# Side chains on the strands of holo-[acyl-carrier-protein] synthase

The surface covered here is a stretch of β-strands, with adjoining loops, on holo-[acyl-carrier-protein] synthase from Alphaproteobacteria. The binder is a helical miniprotein of 63 residues. All structures and binding effects below are computed, and none is measured.

Target sequence: MNIIGTGIDIVDVKRIATILKKKNNFKKRIFSIHEIKQSKNKKKNYHFFAKRFAAKEAFSKALGVGISEGLNFNEIEVFNSSKGKPSIKIRGKSINVVKKVTKKKRIKIFLSLTDESKYAIAMVIIAML

Starting binder: DLARFMREVLEYLSELVGKMSEEQVKKMAEVFNKIFEQFKEAGVPPEEVEEMRKMVEKILRRR

Modelled complex:
């Protein structure tokens, strides 16, 4: 198992809240349909989105590519596994970006995320199997 | 919540450290230094940052 890369991101929740209050396409461009559905059941909606935004940024940093290389944030989906732990699934055209960087090898994605009163924090480690 | 975050990070690091080259260990240490600077900027008390730094250093040394 070789480490491809690591990434961390810290996001100001207030900044995310401000952007999400605007009538624009930001929410749909950054979050998957499933993530948006999940947010409807959360009392701290902005913390939920801030954590997912931080996770996508951390994944992009760990992979070493971003939106300019074709990585779409709404295709980097944060979901809860069977044990309730957050994990990342790649969807859509972004699968091809990941396969290109990893040379189609199998990968394991380690994700840890949390929030404090003002900030959301995510760390991603990508390993090649 | 920050304590739980760090516990998970340290668990991942402990699983991986035995598989890391010396170059990868050095790069990981640099990543954590940047993380700790961001924690200080976010207002995490310096004594908590230093405690976290010691935990990471201990694990990276265990190769």
């Amino acid at each position: 198992m070789n480490i491809i890369g690591t990434g961390i991101d810290i996001v100001d929740v207030k900044r995310i809240a401000t952007i999400l209050k605007k009538k624009n396409n930001f929410k749909k461009r950054i979050f998957s349909i499933h993530e948006i559905k999940q947010s409807k059941n959360k009392k701290k909606n902005y913390h939920f989105f801030a954590k997912r935004f931080a996770a996508k940024e951390a994944f992009s940093k760990a992979l070493g590519v971003g939106i300019s290389e074709g990585l779409n944030f709404n295709e980097i989906e944060v979901f809860n596994s069977s044990k309730g732990k957050p994990s990342i699934k790649i969807r859509g055209k972004s699968i091809n970006v990941v396969k290109k960087v990893t040379k189609k090898k199998r990968i394991k994605i380690f994700l840890s995320l949390t929030d404090e009163s003002k900030y959301a924090i995510a760390m991603v480690i990508i390993a090649m199997l | 919540d920050l304590a739980r975050f760090m516990r998970e990070v340290l668990e991942y690091l402990s699983e991986l450290v035995g598989k890391m080259s010396e170059e990868q260990v050095k790069k990981m240490a640099e990543v954590f230094n940047k993380i700790f600077e961001q924690f200080k900027e976010a207002g995490v008390p310096p004594e908590e940052v230093e405690e976290m730094r010691k935990m990471v250093e201990k694990i990276l040394r265990r190769r």

Each trial alters the parent, the best design so far. Replacements always refer to the binder.

## Trial 1

What does Q24S do in helix 2? The starting binder cannot be placed reliably on the target, so Gln24 has no known partners.

Result: Computed binding is about unchanged, and the placement remains uncertain. The parent stays.

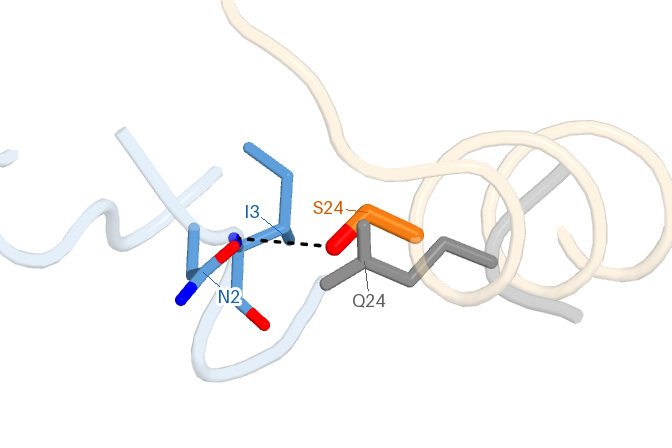
Q24S near target Asn2 and Ile3, with the old side chain gray, the new one orange and target residues blue. Only one of the repeated predictions is pictured each time, with dashes for its possible hydrogen bonds; some don't hold up in repeat predictions, and the text doesn't count them.

## Trial 2

How do F5H in helix 1 and A42G in helix 2 fare together? Neither old residue has established contacts.

Result: The pair is predicted to bind worse and is dropped. Both replacements reduce nonpolar surface, but without a dependable model neither can be blamed.

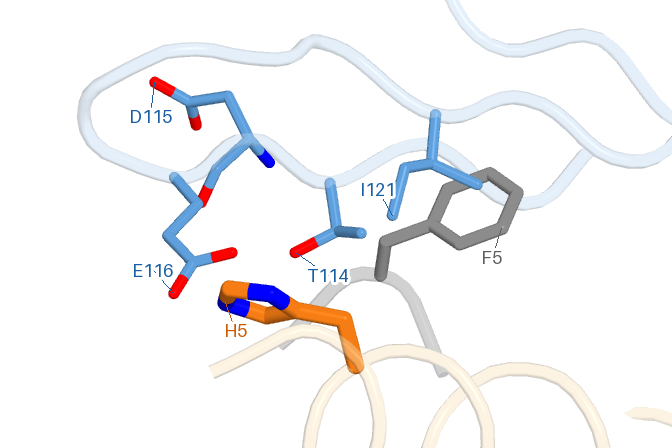
F5H near target Thr114, Asp115, Glu116 and Ile121, with the old binder laid onto the new pose.

## Trial 3

What about E8Y in helix 1 with M28V in helix 2? The partners of Glu8 and Met28 are likewise unknown.

Result: Computed binding goes down, so the parent stays. There are no trustworthy contacts to explain why.

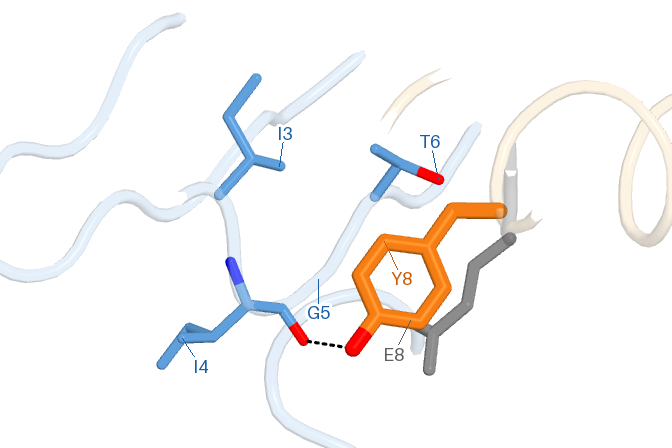
E8Y near target Ile3, Ile4, Gly5 and Thr6, with the old binder laid onto the new pose.

## Trial 4

What happens when Q38R adds a positive charge to helix 2? Gln38 has no assignable contacts.

Result: This is a better predicted binder and becomes the parent. It now has a defined position, with Arg38 against target Ile10. Arginine's long hydrocarbon stem may cover that isoleucine well enough to offset the like charge of nearby target Lys61.

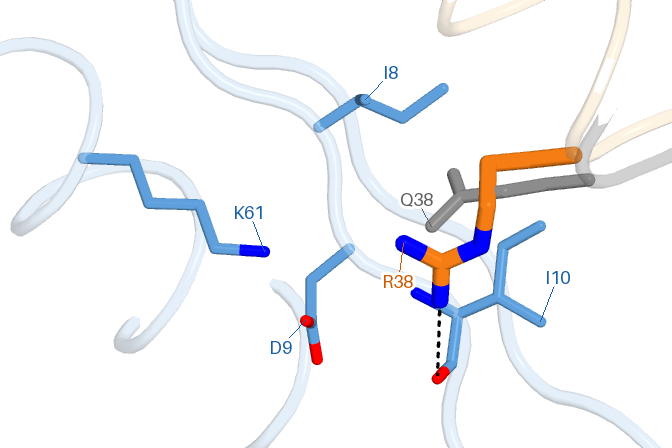
Q38R with target Ile8, Asp9, Ile10 and Lys61.

## Trial 5

How does the larger ring of F5W fare? Binder Phe5 lies against target Ser112, Leu113, Thr114, Ile121, Ala122 and Met123, with a backbone hydrogen bond to Ser112.

Result: The variant comes out behind in the prediction and is discarded. Its placement becomes uncertain, perhaps because tryptophan fits this patch less neatly.

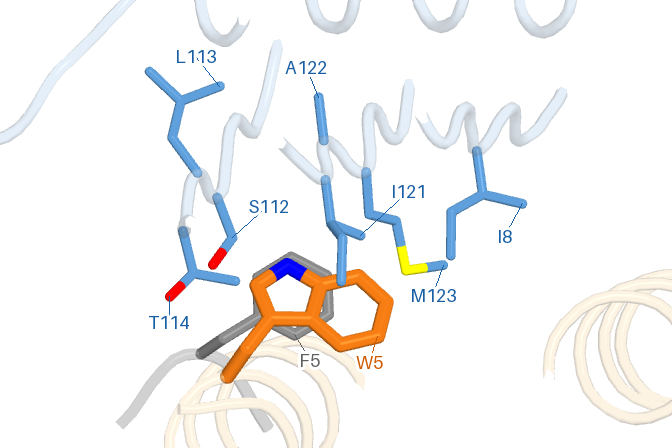
F5W with target Ile8, Ser112 to Thr114 and Ile121 to Met123.

## Trial 6

Does R62Q in helix 3 matter? Arg62 makes no lasting contact with the target.

Result: The prediction hardly moves, and the parent stays. Gln62 also lies clear of the target, which probably explains the indifference.

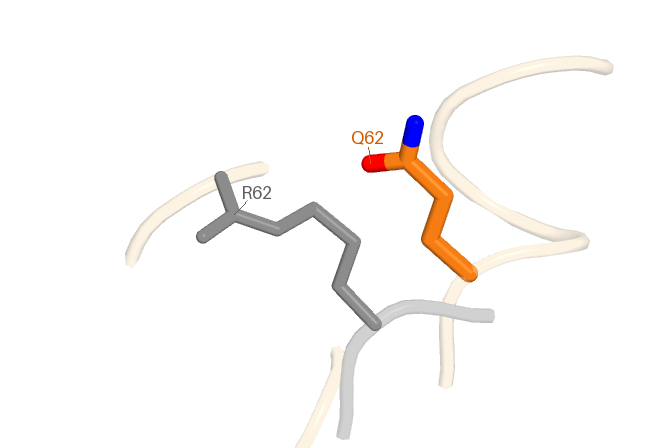
R62Q, with no target residue close enough to draw.

## Trial 7

What follows from L2N with R38Y? Binder Leu2 has a backbone hydrogen bond to target Glu116, and Arg38 touches target Ile10.

Result: The pair scores below the parent in the prediction and is dropped. The binder no longer settles in one place, and either replacement could be responsible.

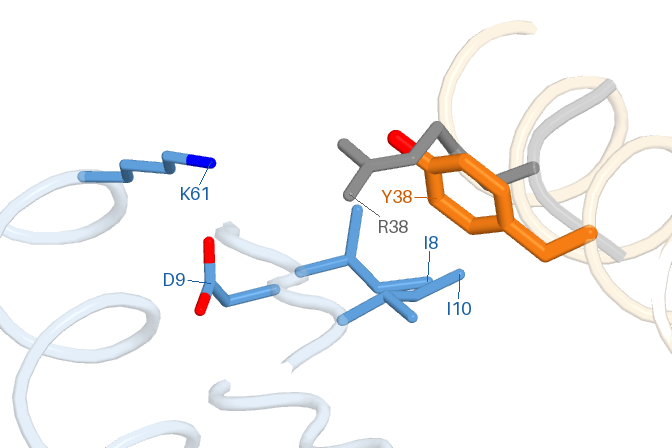
R38Y with target Ile8, Asp9, Ile10 and Lys61.

## Trial 8

What does F32L do in helix 2? Binder Phe32 rests on target Met123.

Result: Computed binding holds about level, and Phe32 stays. Leucine only grazes target Ile8, suggesting that this parent depends little on the ring.

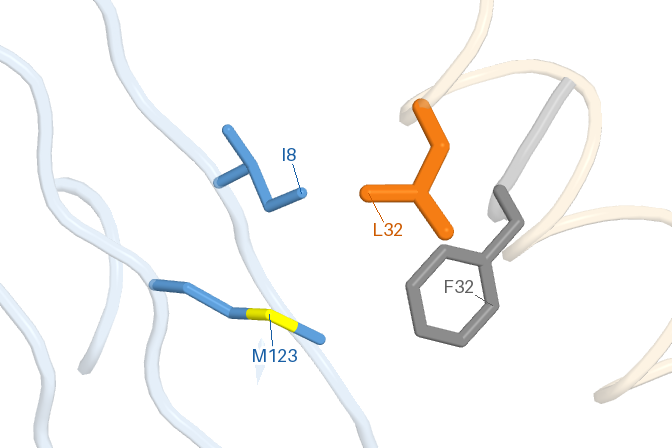
F32L with target Ile8 and Met123.

## Trial 9

How does D1I affect the binder's N-terminus? Asp1 has a backbone hydrogen bond to target Thr114.

Result: This poorer predicted binder is set aside. It cannot be placed reliably. Aspartate often stabilizes the start of a helix, a role that isoleucine may fail to fill.

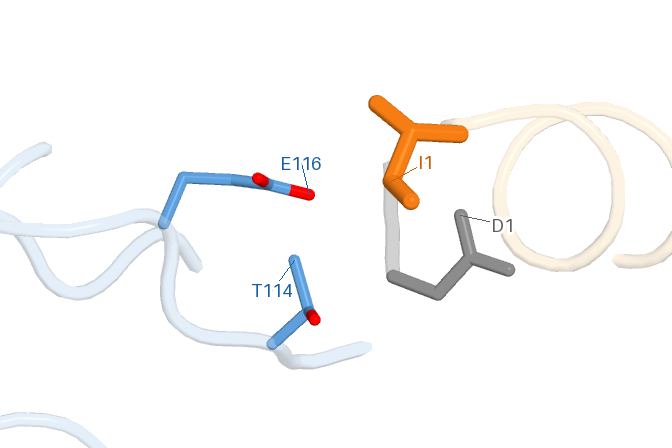
D1I near target Thr114 and Glu116, with the variant laid onto the earlier design's pose.

## Trial 10

What does the longer side chain of A42M do? Binder Ala42 touches target Tyr119.

Result: Computed binding goes up, and Met42 is carried forward. It reaches target Ile10 and Ile121 as well as Tyr119, probably burying more nonpolar surface. Binder Asp1 gains a backbone-to-backbone hydrogen bond with target Asp115, while binder Phe39 leaves target Ile121.

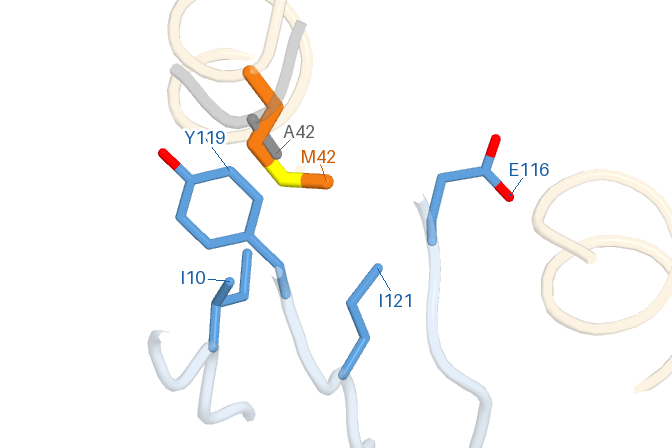
A42M with target Ile10, Glu116, Tyr119 and Ile121.

## Trial 11

How does F5W fare with Met42 present? Binder Phe5 still covers target Ser112 to Thr114 and Ile121 to Met123.

Result: The variant is predicted to bind worse, so Phe5 stays. Tryptophan reaches target Ile8 and hydrogen-bonds to the Ser112 backbone, but loses Ala122. Binder Val31 gains target Ile8 while Met42 loses Ile121, suggesting that the larger ring shifts the fit.

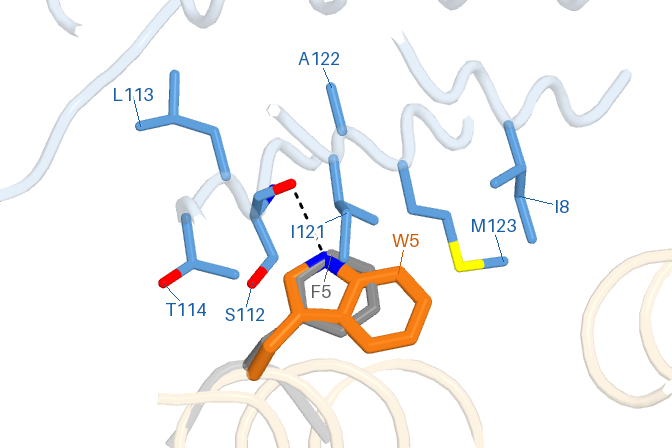
F5W with target Ile8, Ser112 to Thr114 and Ile121 to Met123.

## Trial 12

What about F5Y, which adds a hydroxyl to the ring? Binder Phe5 sits on the patch between target Ser112 and Met123.

Result: Computed binding falls sharply, and the parent stays. No reliable placement remains. The hydroxyl may be forced against the strands without a hydrogen-bonding partner.

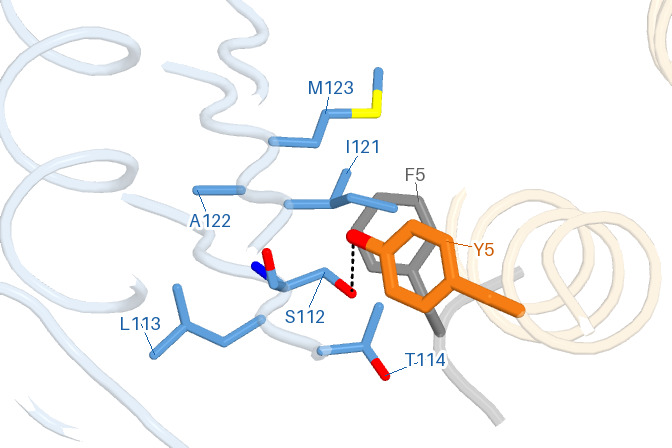
F5Y with target Ser112 to Thr114 and Ile121 to Met123.

## Trial 13

What does L2V change? Binder Leu2 touches target Glu116 and has a backbone hydrogen bond to it.

Result: Valine comes out behind in the prediction and is not kept. Both interactions survive, and binder Phe39 regains target Ile121, so the contacts do not explain the loss. Valine's weaker preference for helices might.

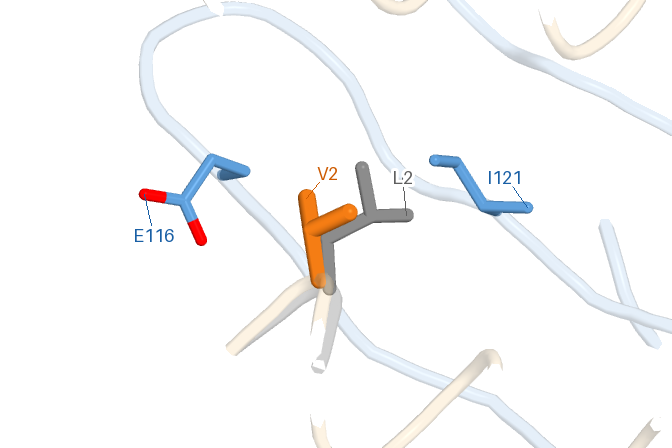
L2V with target Glu116 and Ile121.

## Trial 14

How does the non-aromatic replacement F5L fare? Binder Phe5 spans two target strands, from Ser112 across to Met123.

Result: The variant is a poorer predicted binder and is dropped. Leucine misses target Ala122 and Met123, probably underfilling the site. Binder Tyr12 also loses its hydrogen bond to target Lys85, and binder Glu15 leaves target Phe110.

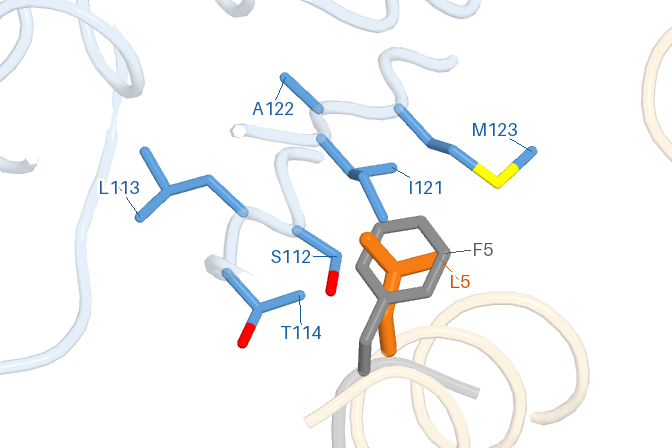
F5L with target Ser112 to Thr114 and Ile121 to Met123.

## Trial 15

What happens when F5W comes with E8Q? Binder Phe5 occupies its usual patch, and binder Glu8 hydrogen-bonds to target Ser112.

Result: Computed binding goes down, and neither replacement is kept. Gln8 retains the bond and leans on Ser112, while Trp5 again misses target Ala122. Binder Tyr12 loses its bond to target Lys85, and Met42 leaves target Ile121. Since F5W alone is also unfavorable, this says little about glutamine.

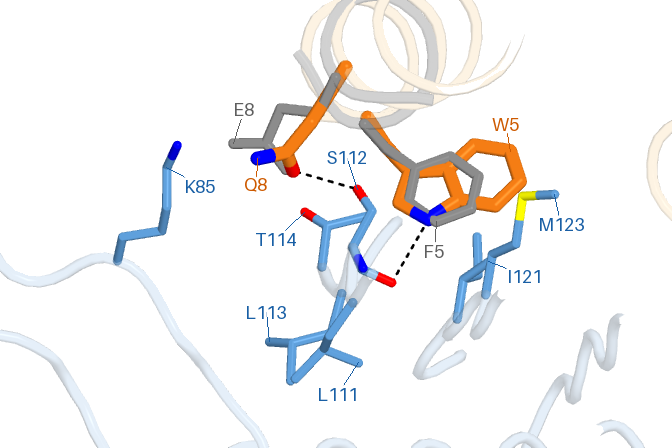
F5W and E8Q with target Lys85, Leu111 to Thr114, Ile121 and Met123.

## Trial 16

How does E8Q fare with Y12H? Binder Glu8 hydrogen-bonds to target Ser112. Binder Tyr12 touches target Lys85, Phe110 and Leu111, bonding to Lys85 and the Leu111 backbone.

Result: The pair is predicted to bind better and forms the new parent. Gln8 rests on target Ser112 and bonds to the Leu113 backbone. His12 gives up Lys85, keeps Phe110 and Leu111, and bonds to Ser112. The rearranged hydrogen bonds may suit this strand better, though the credit cannot be divided.

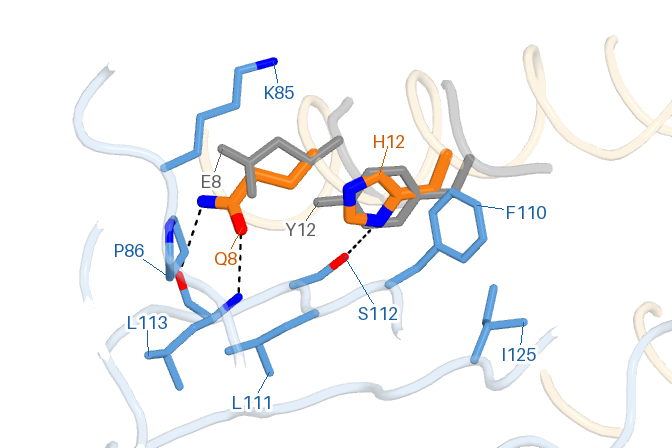
Y12H and E8Q with target Lys85, Pro86, Phe110 to Leu113 and Ile125.

## Trial 17

What does shortening a side chain with I35A do? Binder Ile35, in helix 2, touches target Ile8 and Met123.

Result: Computed binding rises greatly, and Ala35 is carried forward. Alanine keeps only target Ile8, but binder Val31 now reaches it too, and binder Leu16 and Gln24 meet target Ile3. Binder Met20 loses Ile3, and Met42 loses target Tyr119. Removing bulk probably lets the helices settle more snugly on the strands.

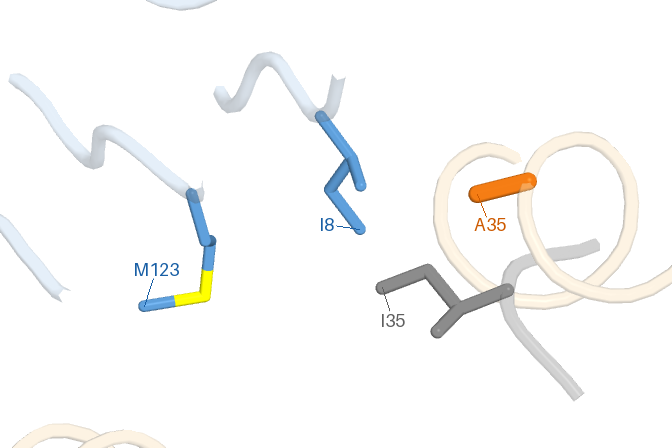
I35A with target Ile8 and Met123.

## Trial 18

What do F5W and H12Y do on this parent? Binder Phe5 covers the same two strands. Binder His12 touches target Phe110 and bonds to Ser112 and the Leu111 backbone.

Result: The pair is about level in the prediction, so the parent stays. Trp5 hydrogen-bonds to target Ser112 but misses Ala122. Tyr12 keeps the Leu111 bond and reaches target Met123, while binder Gln8 loses its bond to target Leu113. Either Ala35 or Tyr12 may help accommodate tryptophan.

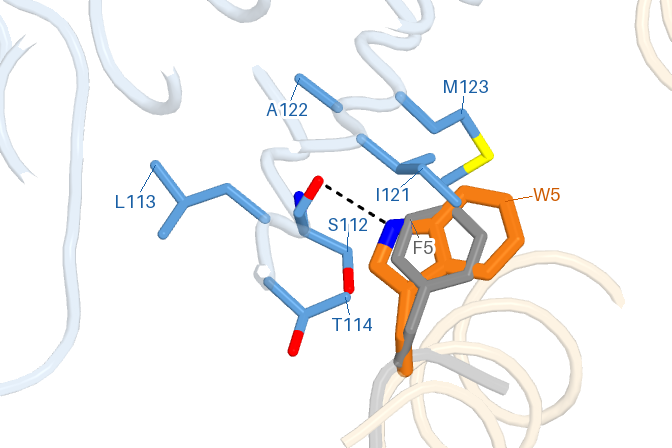
F5W with target Ser112 to Thr114 and Ile121 to Met123.

## What this target wants from a binder

The best design comes from trial 17 and carries E8Q, Y12H, I35A, Q38R and A42M. It is a far better predicted binder than the start, with a confidently modelled interface.

Final binder: DLARFMRQVLEHLSELVGKMSEEQVKKMAEVFNKAFERFKEMGVPPEEVEEMRKMVEKILRRR

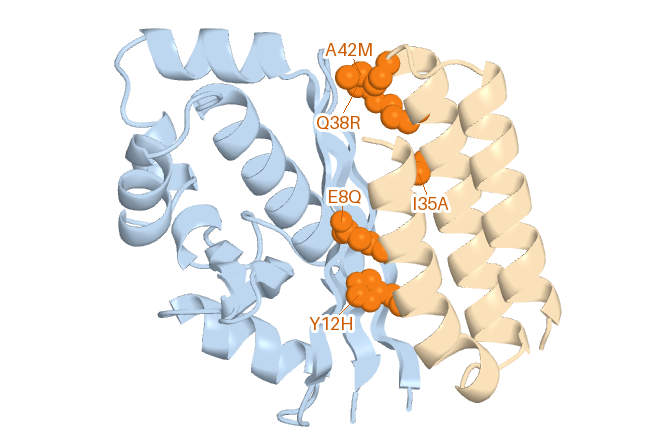
The final complex, with the target pale blue, the binder pale orange and side chains that differ from the start as orange spheres.

On helix 1, the predictions favor phenylalanine at position 5, across target Ser112 to Thr114 and Ile121 to Met123. They favor Gln8 and His12 as a pair, hydrogen-bonding along target Leu111 to Leu113, and Asp1 and Leu2 beside target Glu116. Binder Glu15 forms a salt bridge with target Lys108, and binder Leu16 covers target Ile3, Phe110 and Ile125, though neither was varied.

On helix 2, they favor a small residue at position 35 over target Ile8, flanked by nonpolar Val31, Phe32 and Phe39. Longer side chains suit positions 38 and 42, where arginine and methionine both reach target Ile10.

The predictions argue against tyrosine at binder position 5 most strongly, and also against leucine there, while tryptophan at best breaks even. They also disfavor isoleucine at binder positions 1 and 35 and valine at position 2.